Student: Our target is a Bacteroidota protein with a transposase IS200-like domain: MQLTQYYAQFFTATILEWKPLLKEDKYKDIIIESLRFLVKEKRVVVYAFVIMSNHIHLLWQIQAGHTKENVQRDFLKFTGQMIKYDLQKNNTALLDSFLVKAKDRQYQFWERNALSIDLFTEAVLMQKIKYIHQNPVKAGLCNLAETYKYSSAKFYETGKDDFGFTEHVQG

The starting design is a 79-residue minibinder: MKKKELLKALKEFGDFGIKVLAKIFKEDAEEMREFFEKKMAKRFKRFENVENEGEATDKLLDVFDEVVKEYLEERRRKR

How does it sit?

Tutor: All structures and binding effects here are predictions from modelled interfaces, not measurements. The binder's first helix lays F13, F16, V20, L21 and I24 along a nonpolar stretch formed by target F37, F78, M82 and Y85. Its third helix adds L61, F64 and V68, while its D58 forms salt bridges with target R73 and K77, and its D65 with target K84.

Student: In the first round, does V68W reduce the binder's affinity?

Tutor: Yes, predicted affinity drops sharply. Both side chains rest on target Y85, but binder D65 loses its hydrogen bond to target Q81. The bulky tryptophan may disturb the neighbouring fit.

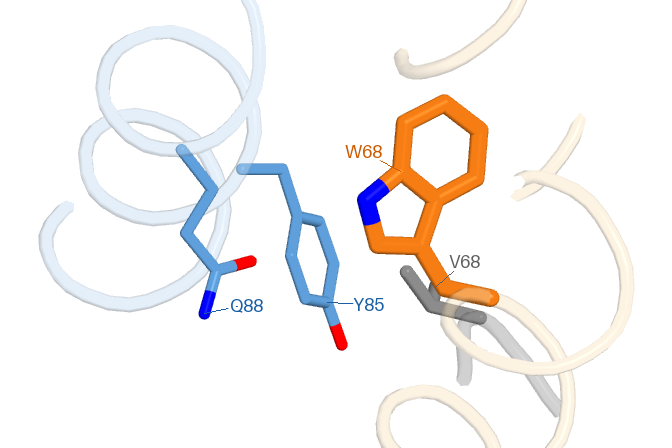
V68W near target Y85 and Q88, with the old side chain gray, the new orange and target residues blue. Each close-up shows one of several predicted models, with close polar atoms joined by dashes; some don't hold up in repeat predictions, and the text doesn't count them.

Student: Suppose L21F+T57H were present. Would this be a poorer binder?

Tutor: Yes, a far poorer one in the model. Binder position 21 still meets target M82 and Y85, and histidine keeps threonine's hydrogen bond to target D74 while adding one to R43. However, binder I24 leaves target M82 and D86. Either larger residue could be responsible.

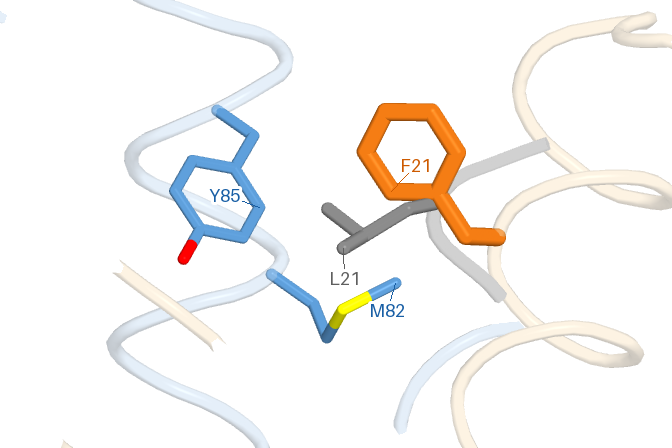
L21F beside target M82 and Y85.

Student: For F25E+G54H, which way does binding move?

Tutor: Steeply downward, as predicted. Glutamate replaces packing against target K89 with a salt bridge, and histidine hydrogen-bonds to target R73 and D74, which glycine only grazed. But those two lose their bonds to binder D58 and T57, so new polar links may come at the expense of existing ones.

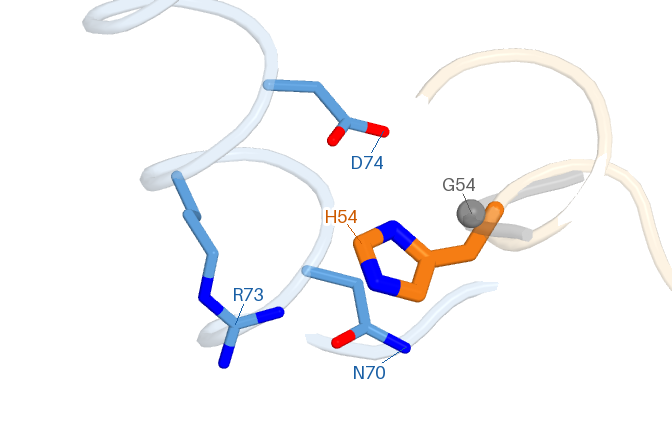
G54H near target N70, R73 and D74, with the old binder overlaid on the new pose.

Student: If L61R were the only difference from the running best, would binding stay the same?

Tutor: No, it is expected to fall greatly. Leucine lies against target K77, F78 and Q81. Arginine pairs with target D74, but gives up F78 and brings positive charge near R73 and K77, probably a poor exchange.

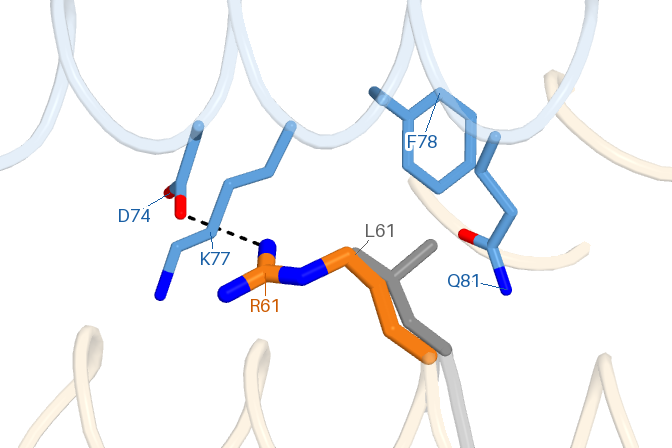
L61R among target D74, K77, F78 and Q81.

Student: Does E12Q+F16W reduce affinity?

Tutor: Yes, computed affinity is much lower. Glutamine removes a like-charge pairing with target E41, and tryptophan adds contact with target M82 and the backbone of E33. Yet binder F13, V20 and I24 lose target F37, F78 and M82 respectively. That suggests crowding, though neither edit is isolated.

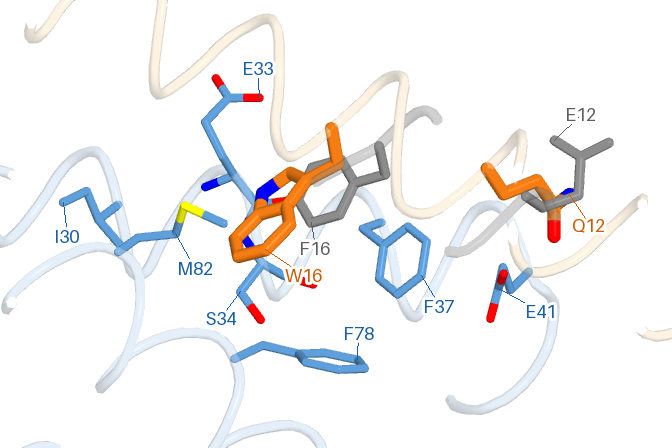
E12Q+F16W with target residues including E33, F37, E41, F78 and M82.

Student: Suppose we had F16M. Would binding suffer?

Tutor: No, it is predicted to be about as good. Methionine lets go of target E33 and S34 but holds F37 and F78, perhaps the more important partners.

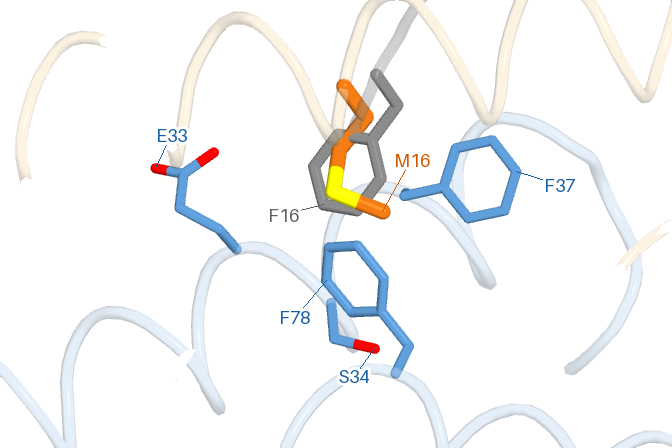
F16M beside target E33, S34, F37 and F78.

Student: In which direction does F16L take binding?

Tutor: Neither, to any clear degree in the model. Leucine also retains target F37 and F78, along with E33, so an aromatic ring seems optional here.

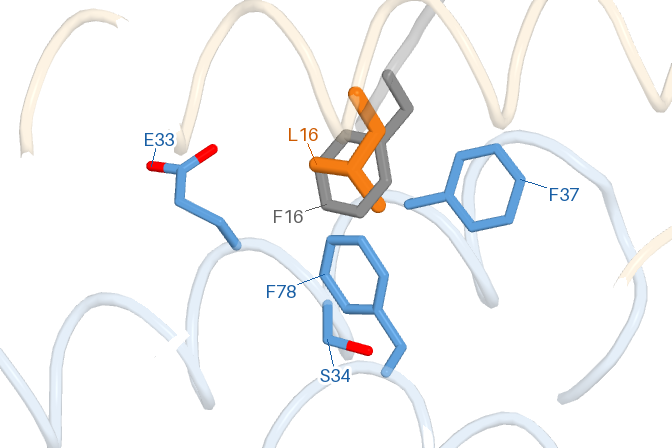
F16L beside target E33, S34, F37 and F78.

Student: With only A9L+F25L changed, would binding remain the same?

Tutor: Yes, predicted binding is roughly level, and the start remains the running best. Binder position 9 still only brushes target R43, while position 25 swaps packing against target K89 for a backbone hydrogen bond.

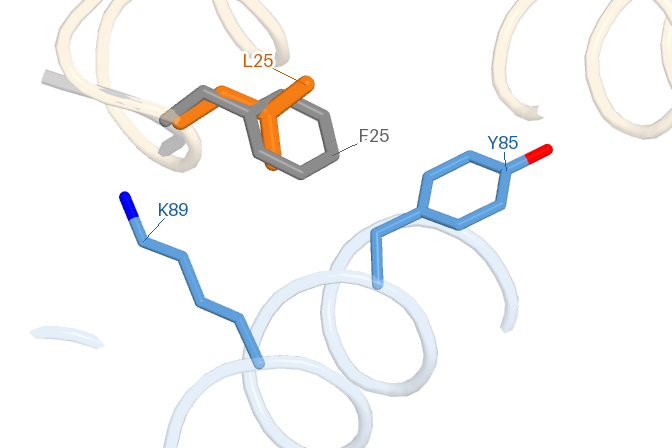
F25L near target Y85 and K89.

Student: Does L61Y lower affinity?

Tutor: Yes, the predicted loss is large. Tyrosine keeps leucine's packing partners and bonds to the backbone of target D74, but target Q81 loses its hydrogen bonds to binder positions 61 and 65. As with arginine, a larger, more polar residue seems to fit badly.

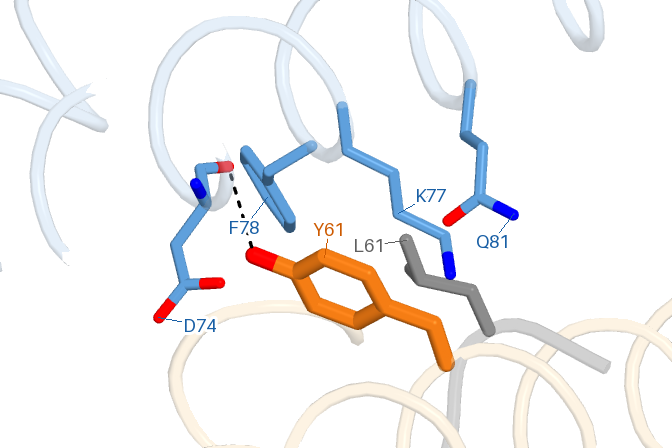
L61Y among target D74, K77, F78 and Q81.

Student: Suppose A9I were present. Would the binder be poorer?

Tutor: No, it is predicted to be better, and becomes the running best. Isoleucine, like alanine, hardly reaches target R43, but binder E12 now forms a salt bridge with that arginine and binder F13 settles against it. The benefit may be indirect; the contacts leave unclear why isoleucine would cause it.

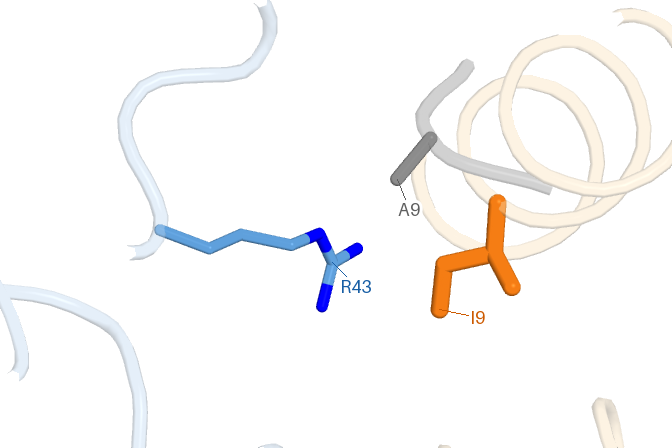
A9I near target R43.

Student: Building on that, which way does F16Y+D65A move binding?

Tutor: Far downward in the prediction, with no reliable pose to interpret. Tyrosine adds a hydroxyl to a ring that lay against target F37 and F78, and alanine cannot make aspartate's side-chain bonds to target Q81, K84 and Y85. Either could matter.

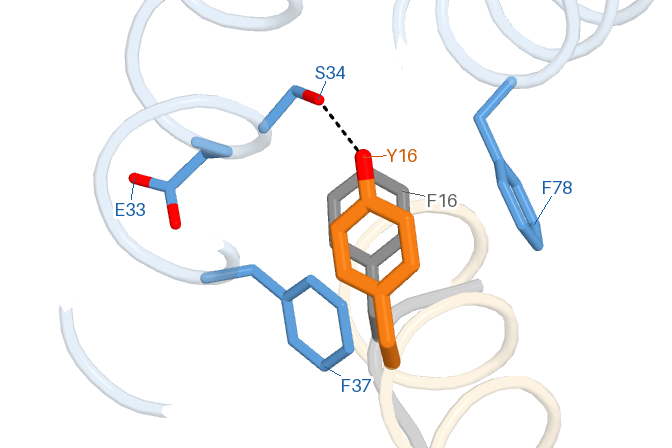
F16Y with target E33, S34, F37 and F78.

Student: If V20F+K23R were the only difference from the running best, would binding hold steady?

Tutor: No, modelled binding decreases greatly. Phenylalanine extends valine's contacts with target I30 and M82 to E33 and F78, while arginine loses lysine's salt bridge to target E33. Excess bulk, the missing bridge or both may be the cause.

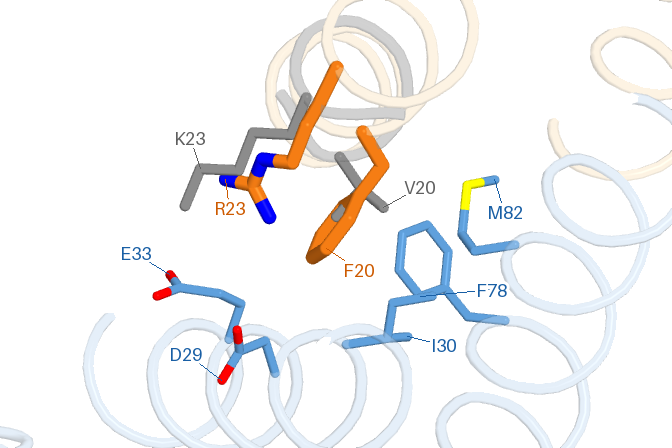
V20F+K23R near target D29, I30, E33, F78 and M82.

Student: Does F64L weaken affinity?

Tutor: Yes, severely, according to the prediction. In the running best, phenylalanine only skims target Q81 and Y85, and leucine is similarly peripheral. The contacts don't explain the loss; the ring may support the binder's own fold.

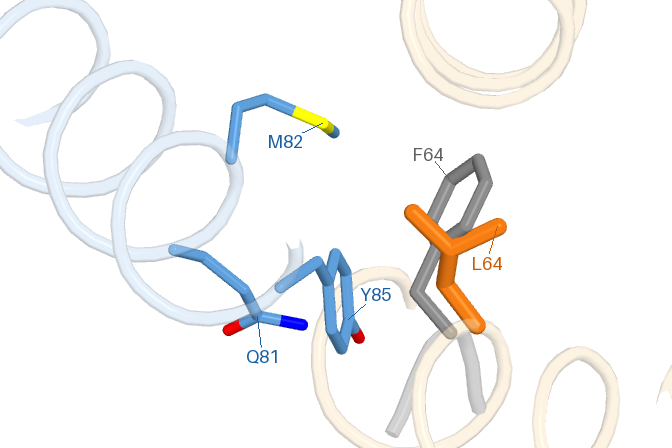
F64L near target Q81, M82 and Y85.

Student: Suppose the edit were V20I. Would it bind less well?

Tutor: No, about equally well in the model, so valine stays. Isoleucine keeps target M82 and trades I30 for E33, so one extra carbon appears tolerable.

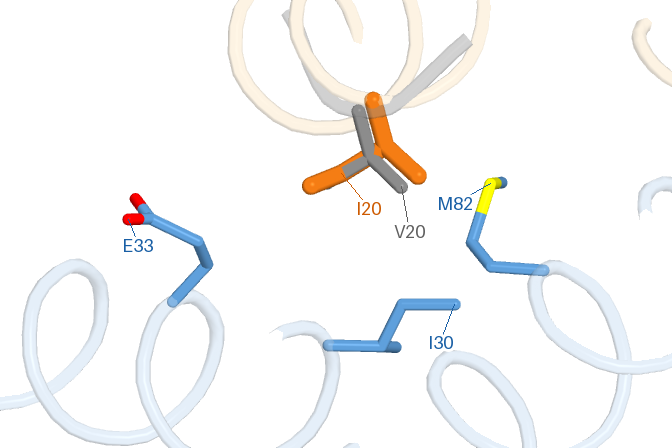
V20I beside target I30, E33 and M82.

Student: For F25L+K69Q, what is the direction of any change?

Tutor: Upward: predicted binding improves, and both edits join the running best. Binder position 25 again exchanges packing on target K89 for a backbone hydrogen bond. Glutamine bonds to target Q88, where lysine had no lasting partner. That bond is a plausible contributor, but neither edit appears alone.

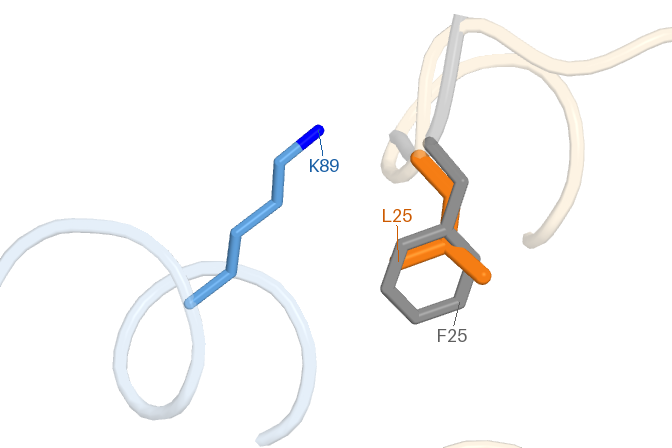
F25L beside target K89.

Student: If L25F+D62F were the only difference from this running best, would binding be unchanged?

Tutor: No, it is expected to decrease, so neither is kept. Binder F25 rests against target K89 again, but position 62 loses its salt bridge to target K77, and binder Q69 its bond to target Q88. Those polar losses may explain the decline.

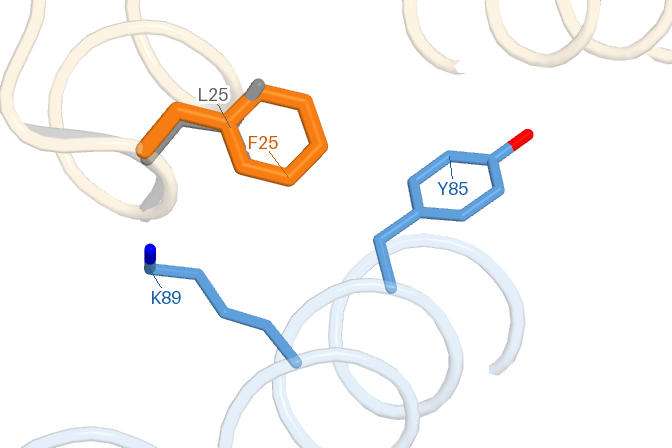
L25F near target Y85 and K89.

Student: Which design is best overall?

Tutor: The one carrying A9I+F25L+K69Q, with a confidently modelled interface and far better predicted binding than the start: MKKKELLKILKEFGDFGIKVLAKILKEDAEEMREFFEKKMAKRFKRFENVENEGEATDKLLDVFDEVVQEYLEERRRKR

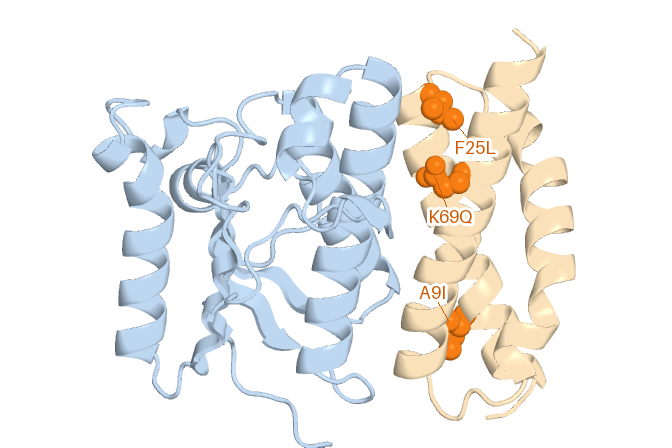
The final complex, with the target pale blue, the binder pale orange and the side chains changed by A9I+F25L+K69Q as orange spheres.

Student: What does this target want from a binder?

Tutor: The predictions favor closely fitted nonpolar side chains over target F37, F78, M82 and Y85, supplied by binder positions 13, 16, 20, 21, 24, 61, 64 and 68. Position 16 accepts phenylalanine, leucine or methionine, and 20 valine or isoleucine. Binder L61, F64 and V68 are best retained, with isoleucine at 9.

Around that core, they favor matched polar partners: binder K23 for target E33, binder D58 and D62 for target K77, binder D65 for target K84 and Y85, and binder Q69, introduced together with L25, for target Q88. They disfavor arginine or tyrosine at 61, leucine at 64 and tryptophan at 68, and they caution against bulky replacements that gain new contacts while displacing established ones.